The binding site on this RelE/ParE family toxin, part of a type II toxin-antitoxin system from Rhodobacterales, poses a problem of mixed chemistry. Its strands present aromatic and aliphatic side chains, while the neighbouring helices carry charges of both signs. A binder must cover the oily surface without stranding the polar groups around it.

Target sequence: MKVLLTATAEECLRAIWNHDRHYSETLADGFQRDIDRFMRDMIGDNPEIGHVWHAPRGIRRLIFRKRHNIFYVVRDGSAWILFIFDGRMDINQQIAEAGLDVETLIGRPDV

Starting binder, a minibinder of 82 residues: MSRFQELKERVMGRVRKGMSEEEIKEILREAYEDVKREDPEFKITLLFMIALVRSVASELGLSGEEMRRLISILLEVVKELQ

A model of the two together, with the target as the first chain:
């Protein structure tokens, strides 16, 4: 299955790259290649590999190297990567503390 | 230019170091409202806006603590506008 990145997912990867390159540009570039290959190989070969994270919208979550959360959805025969977040961010707790529900959180990002 | 990149550039043009939380809150409120105004049927999620704040924080070289503070401010804005 074709794996596609939304504009939002591309910016998530860019933010990771910008942070990492301050320590090592070689490692930052390598990470980008590794996660891109991982997504194409794992999700492309098995689109149901990620655990269902949000059932009503069909959003799945796959973890790369025990740290990076990859959120994706399968639509129209393609796997769309929506977001990529560091596992240290407790998004669910922050949503609960703000008094927001999952429906406010979930929508269709721009491409 | 994508909508994400347009919003990012608008926020980047206004945010600077040393701004009060109230000033940042106004900037984020305006960005969120602009998205809703330009596309009333556009379903933007908090994840989209969180990704926006993270991208801005990255470009500005903010610490993880500063980034978490910005996300907290964003959550307050979204709650107020619900």
């Amino acid at each position: 299955m074709k794996v596609l990145l939304t504009a939002t997912a591309e910016e998530c990867l860019r933010a990771i790259w910008n942070h990492d390159r301050h320590y090592s540009e070689t490692l930052a570039d390598g990470f980008q290649r590794d996660i891109d290959r991982f997504m194409r190989d794992m999700i492309g070969d098995n689109p149901e590999i990620g655990h269902v994270w949000h059932a009503p919208r069909g959003i799945r979550r796959l973890i790369f190297r025990k740290r990076h959360n990859i959120f994706y959805v399968v639509r129209d025969g393609s796997a769309w990567i929506l977001f990529i977040f560091d596992g240290r961010m407790d998004i669910n707790q922050q949503i609960a503390e703000a008094g927001l529900d999952v429906e406010t959180l979930i929508g269709r990002p721009d491409v | 230019m994508s909508r994400f990149q347009e919003l990012k550039e608008r926020v980047m043009g206004r945010v600077r170091k040393g701004m009060s939380e109230e000033e940042i809150k106004e900037i984020l409120r305006e960005a969120y409202e602009d998205v809703k105004r330009e596309d009333p049927e556009f379903k933007i999620t908090l994840l989209f806006m969180i990704a926006l704040v993270r991208s801005v924080a990255s470009e500005l070289g903010l610490s993880g603590e500063e980034m978490r503070r910005l996300i907290s401010i964003l959550l307050e804005v979204v709650k107020e506008l619900q």

All structures and effects described here are predictions from a structural model, plausible but unverified by measurement. At the outset, the binder's helix 3 lies against the target's strands, helix 1 meets target T8 and E11, and helix 4 rests on the stretch from target M89 to L100. Each round alters the parent sequence, meaning the best design up to that point.

## Round 1: D39E

Binder D39, in a loop, has no lasting contact with the target. On a first look, D39E is predicted to help binding greatly, and it enters the parent sequence.

E39 forms a salt bridge with target R57, probably because the extra methylene brings the carboxylate within reach. The binder also shifts: its E41 now hydrogen-bonds to target H54 and lies against H54 and R57, while its E59 loses a hydrogen bond to target N18. The gain may belong to this whole rearrangement.

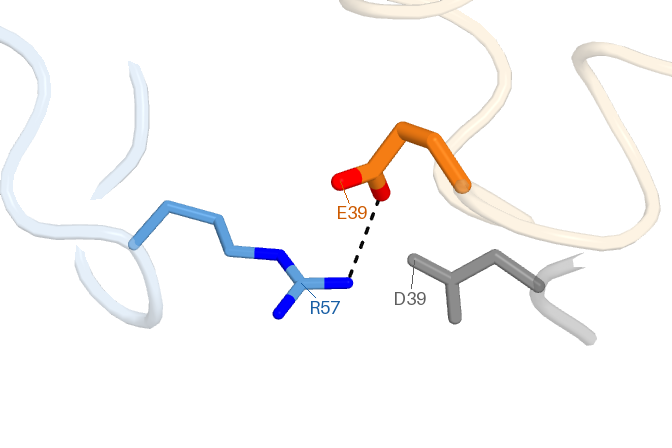
D39E near target R57, with the old binder laid onto the new pose; the old side chain is gray, the new one orange and target residues blue. Dashes in these pictures mark polar contacts in a single prediction; a bond that most other predictions lack is treated as absent in the text.

## Round 2: R69K/L70M/I71V

Of these helix 4 residues, only I71 touches the target, at Q94. The computed verdict is that the set stabilizes binding, so all three substitutions are kept.

V71 still meets Q94, K69 and M70 make no persistent contact, and binder E41 slips off target R57. These contacts do not explain the improvement.

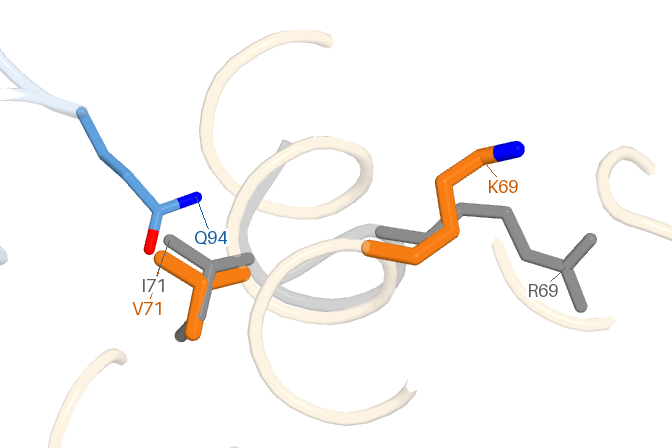
I71V and R69K, with target Q94.

## Round 3: Q5R/K43E

Binder Q5 hydrogen-bonds to target E11. K43 lies against target W53 and L105 and hydrogen-bonds to the backbone of W53 and T104. Modelled with the target, the variant binds about as well as the parent sequence, which stays unchanged.

R5 touches target A7 and forms salt bridges with E10 and E11. E43 rests on target W53, H54 and L105 without the backbone hydrogen bonds, and binder E41 returns to target R57. Gains and losses may cancel, or both may be small.

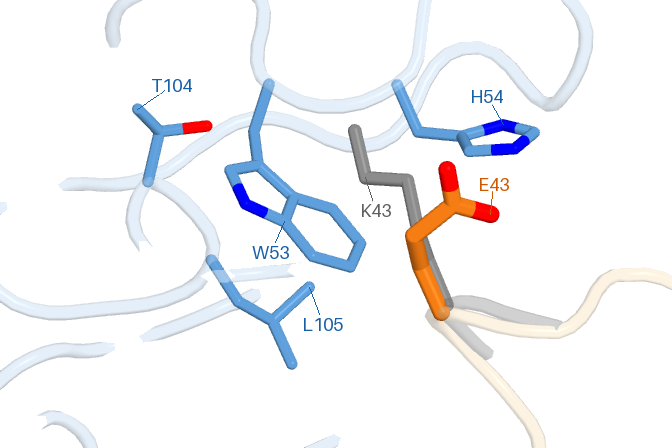
K43E, with target W53, H54, T104 and L105.

## Round 4: I44Q/R68T

Binder I44 nestles among target W53, H54, R57 and I59, while R68 contacts target Q94, partly through a backbone hydrogen bond. The pair is predicted to hurt binding badly and is dropped.

The model cannot place this variant with confidence. Glutamine puts an amide in a largely nonpolar niche, and threonine is shorter than arginine and less suited to a helix. Either could be responsible.

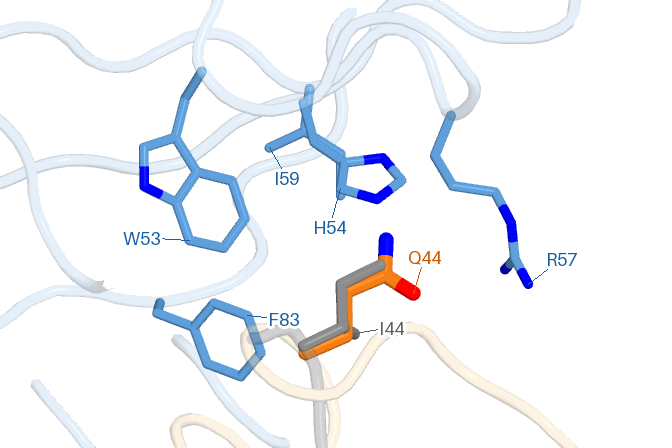
I44Q laid onto the earlier pose, with target W53, H54, R57, I59 and F83.

## Round 5: G13A/R54I

G13, in the binder's helix 1, has no regular target partner, and R54, in helix 3, leans on target M89. The prediction is strongly destabilizing for binding, and the parent sequence stands.

No reliable arrangement of the complex emerges. An added methyl at position 13 could crowd the binder's own fold, and isoleucine removes a charge at the interface, but this round cannot separate the two.

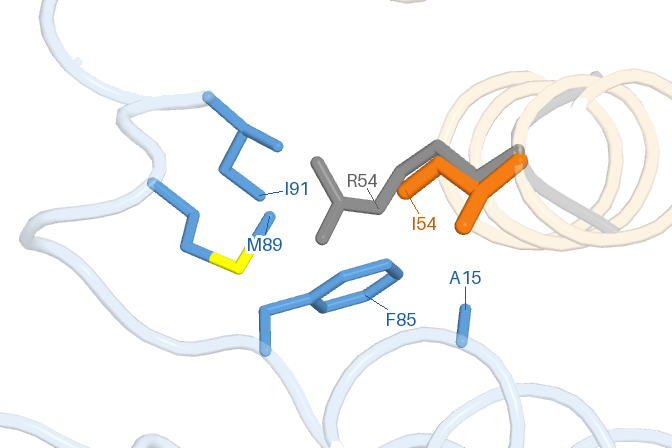
R54I laid onto the earlier pose, with target A15, F85, M89 and I91.

## Round 6: F42S

Binder F42, in helix 3, sits against target L105. In the modelled complex, F42S is a weaker binder, and it is set aside.

Serine only grazes L105. Binder K43 picks up target I106 but loses its hydrogen bond to the W53 backbone. A small hydroxyl side chain probably cannot replace the nonpolar cover that the ring gives the leucine.

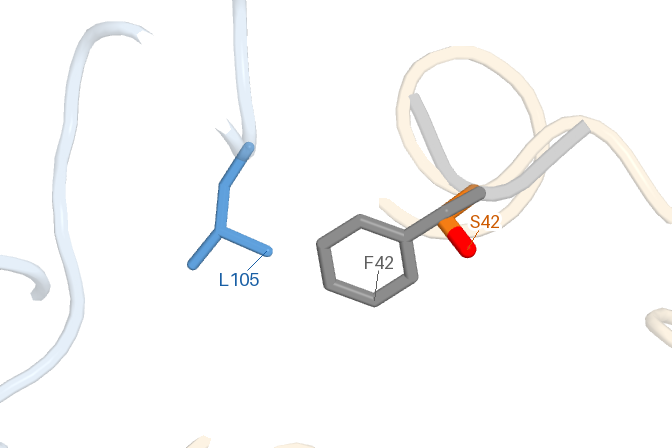
F42S, with target L105.

## Round 7: R3A/Q5R/I27V/T45A

Only Q5 has a steady target contact here, its hydrogen bond to E11. Together the four substitutions are predicted to help binding, and all are carried forward.

R5 again reaches target A7 and pairs with E10 and E11, while the other three make no lasting contact. A cation beside two carboxylates is an attractive explanation, but Q5R also appears in the neutral round 3, so its share is uncertain.

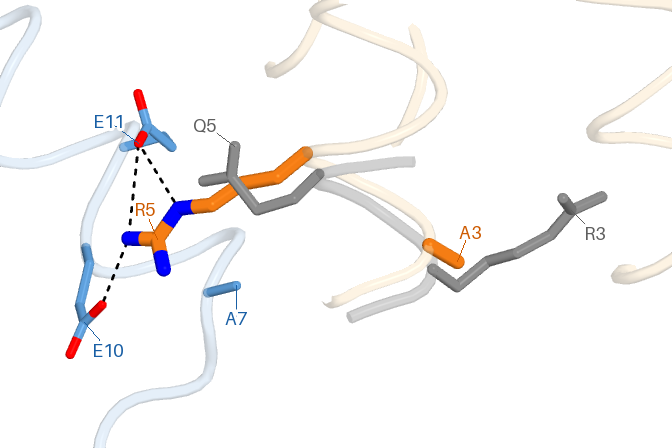
Q5R and R3A, with target A7, E10 and E11.

## Round 8: F4V/K8N/F48L

Binder F4 covers target T8 and E11, K8 forms a salt bridge with E11, and F48 rests on target F83. The computed effect on binding is severely destabilizing, and the set is discarded.

The binder's position becomes uncertain. Two rings give way to smaller side chains and a charge pair is removed, so several supports may weaken at once.

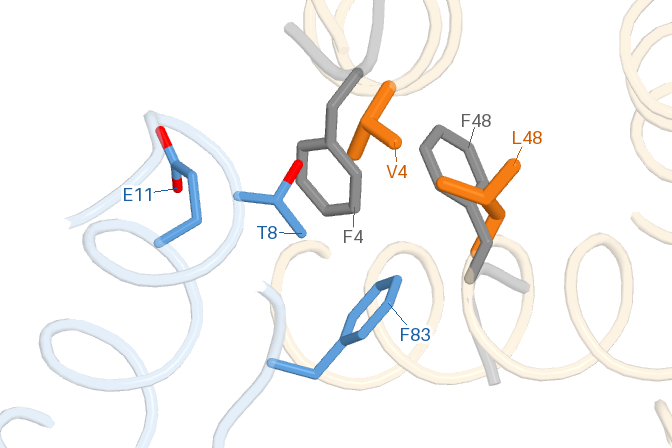
F4V and F48L, with target T8, E11 and F83.

## Round 9: K43E/R54I

Binder K43 now touches target W53, H54 and L105, hydrogen-bonds to the W53 backbone and forms a salt bridge with E103. R54 contacts target M89. The modelled variant is a stronger binder and becomes the parent sequence.

I54 reaches target F85 as well as M89, plausibly extending the hydrophobic contact. E43 keeps only W53 and L105, and binder S55 loses a hydrogen bond to target E11. Neither substitution is tested alone. Isoleucine is evidently tolerated here, which suggests that the loss in round 5 comes from G13A or from the different surrounding sequence.

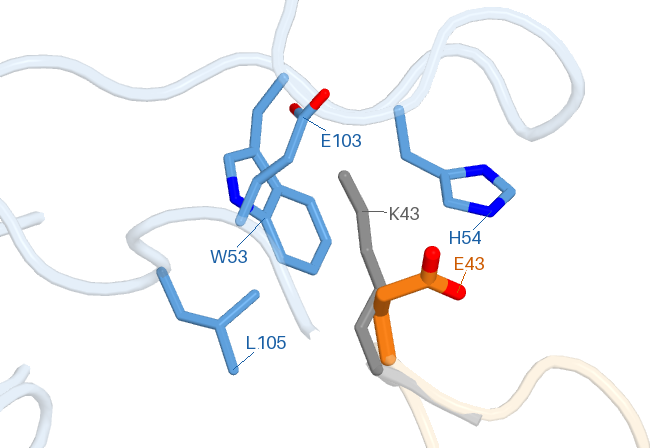
K43E, with target W53, H54, E103 and L105.

## Round 10: E43R/I44M/A51F

In helix 3, E43 touches target W53 and L105, I44 occupies the niche by target W53, H54, R57 and I59, and A51 faces target F85. The trio is expected to hurt binding sharply and is not retained.

The model finds no trustworthy pose. Phenylalanine may be too large for the space alanine occupies, and methionine may fit less snugly than isoleucine. Positive charge at 43 is a less likely cause, since earlier parent sequences carry lysine there.

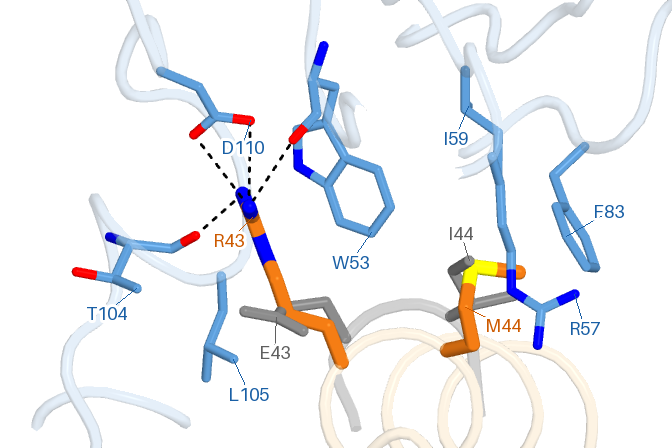
I44M and E43R, with target W53, R57, I59, F83, T104, L105 and D110.

## Round 11: R5Y

Binder R5 contacts target A7 and bridges to E10 and E11. The predicted verdict on R5Y is a large destabilization, so arginine stays.

Tyrosine touches and hydrogen-bonds to E11 but cannot form salt bridges. Binder F48 gains target T8, while binder L47 leaves target L105, and S58 and K79 lose hydrogen bonds to target N18 and G99. Glutamine also hydrogen-bonds to E11 in earlier parent sequences, so the loss may reflect an awkward ring and this wider loosening as well as the missing charge.

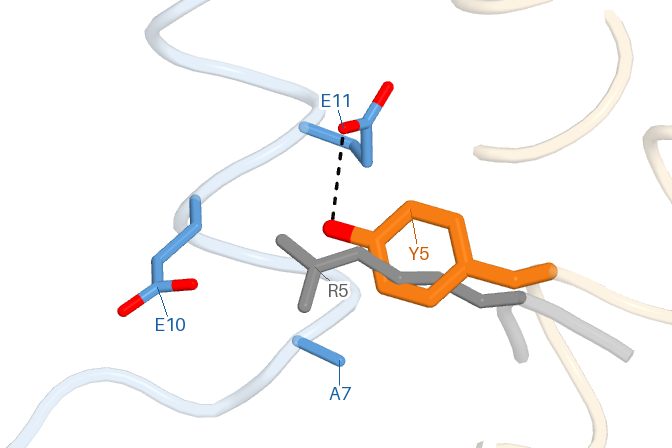
R5Y, with target A7, E10 and E11.

## Round 12: L46F/E59Q/M67I

Binder L46 lies on target L105, E59 forms a salt bridge with target R14, and M67 just brushes target M89. In the model this variant is a far weaker binder, and it is passed over.

It has no well-defined placement. Crowding at 46, loss of the charge at 59 and a β-branched residue in helix 4 are all possible causes.

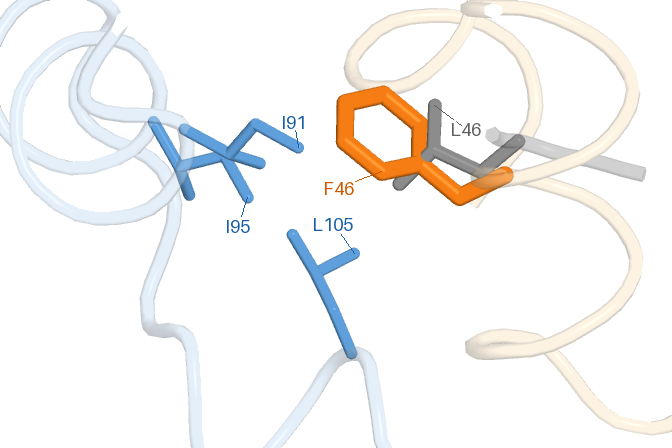
L46F, with target I91, I95 and L105.

## Round 13: L47N

Binder L47 sits among target W53, F71, F83, F85 and L105. L47N is predicted to do great harm to binding, and leucine remains.

The model no longer settles on a complex. Asparagine is near leucine in size, so polarity is the likely problem: its amide would give up water for a pocket offering few hydrogen-bond partners.

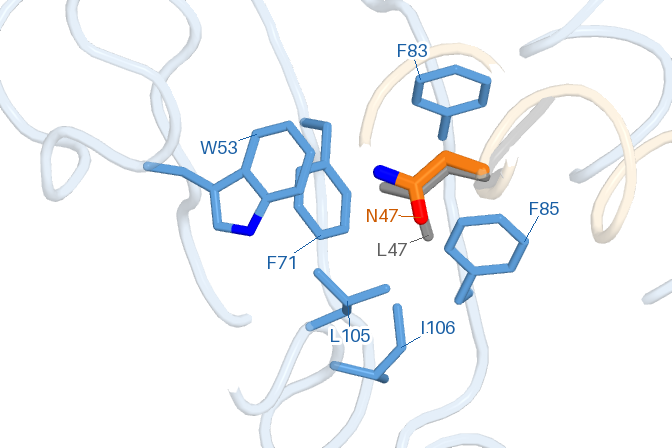
L47N laid onto the earlier pose, with target W53, F71, F83, F85, L105 and I106.

## Round 14: R5E/E39D/E41S/L47D

Binder R5 pairs with target E10 and E11, E39 pairs with target R57, E41 contacts target H54 and R57, and L47 fills the aromatic pocket. The combination is computed to be heavily destabilizing for binding and is rejected.

No dependable pose results. Burying aspartate at 47 could suffice, given round 13, but E5 would also face like charges, and both loop residues are shortened.

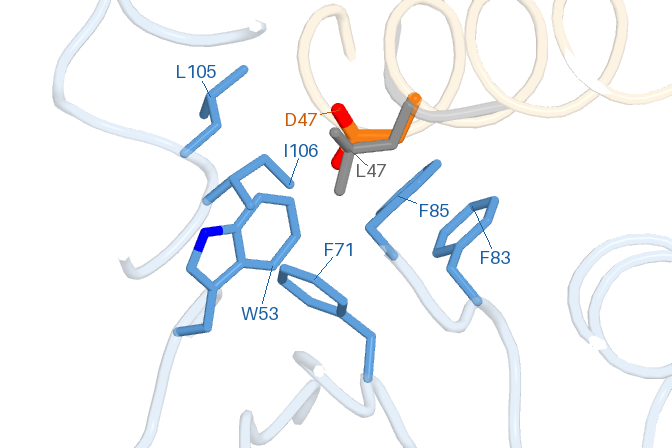
L47D laid onto the earlier pose, with target W53, F71, F83, F85, L105 and I106.

## Round 15: F4G

Binder F4 rests on target T8 and E11. Modelled in the complex, F4G is a much weaker binder, and the parent sequence is retained.

Glycine makes no steady contact. Binder R5 also loses both salt bridges, and S58 loses its backbone hydrogen bond to target N18. The ring probably helps position helix 1, and glycine may further loosen the helix itself.

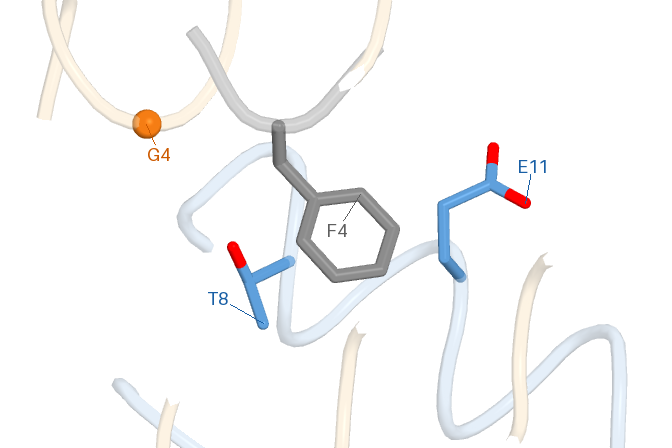
F4G, with target T8 and E11.

## Round 16: R5Q/K8L/F48K/A51V

Binder R5 and K8 form salt bridges with the target's E10 and E11 patch, while F48 and A51 meet target F83 and F85 respectively. The set is predicted to hurt binding severely and is not adopted.

The binder cannot be placed reliably. Two cations leave the acidic patch, another arrives beside an aromatic ring, and valine may crowd F85. Their contributions cannot be separated.

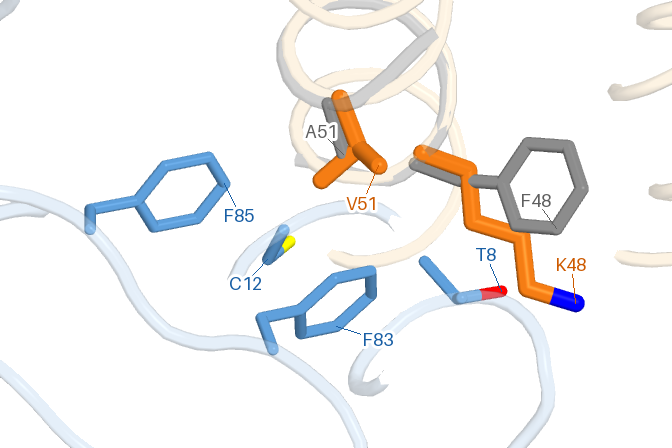
A51V and F48K laid onto the earlier pose, with target T8, C12, F83 and F85.

## Round 17: E59V

Binder E59, in helix 3, forms a salt bridge with target R14. The computed verdict on E59V is strongly destabilizing, and glutamate is kept.

Again the pose is unresolved. Valine cannot pair with arginine and favors helices less. Because round 12 also removes this carboxylate and fares as poorly, the lost charge is a plausible common cause.

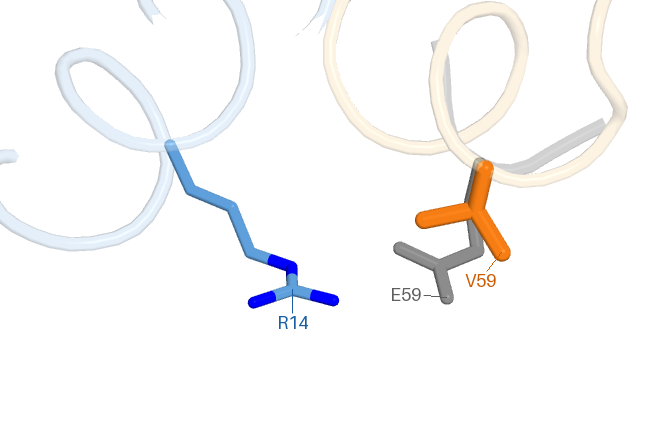
E59V laid onto the earlier pose, with target R14.

## What the site asks of a binder

The best design is the parent sequence established in round 9. It carries R3A/Q5R/I27V/D39E/K43E/T45A/R54I/R69K/L70M/I71V, has a confidently modelled interface and is predicted to bind far better than the start.

Final binder: MSAFRELKERVMGRVRKGMSEEEIKEVLREAYEDVKREEPEFEIALLFMIALVISVASELGLSGEEMRKMVSILLEVVKELQ

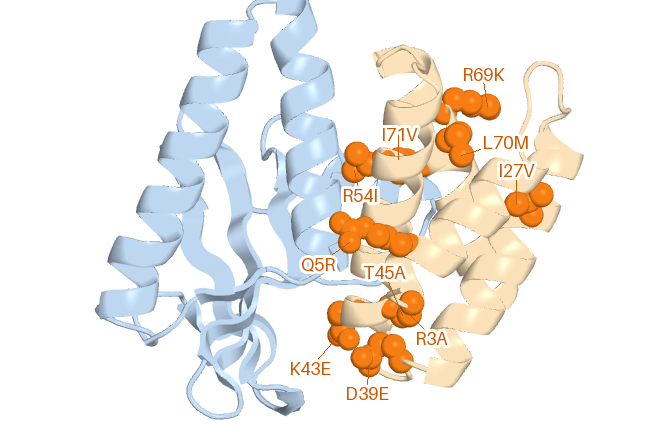
The final complex, with the target pale blue, the binder pale orange and side chains that differ from the start as orange spheres.

The predictions favor a nonpolar face on the binder's helix 3, centred on L47 in the pocket of target W53, F71, F83, F85 and L105. Around it, they favor a large hydrophobic residue at 42. Binder I44, L46, F48, the small A51 and I54 complete this face, although the evidence for each comes from combined substitutions. Helix 4 adds V71, L75 and V78 against target Q94, I95 and L100, with R68 paired to target D90 and E97.

At the rim, the predictions favor complementary charges with enough reach: glutamate at binder 39 for target R57, glutamate at 59 for target R14, and R5 and K8 for the target's E10 and E11 patch, with the ring of F4 alongside. They disfavor polar or charged residues at 47, small replacements for F4 or F42, tyrosine at 5 and removal of the carboxylate at 59. Extra bulk at 46 or 51 and a polar residue at 44 are also suspect, though less securely.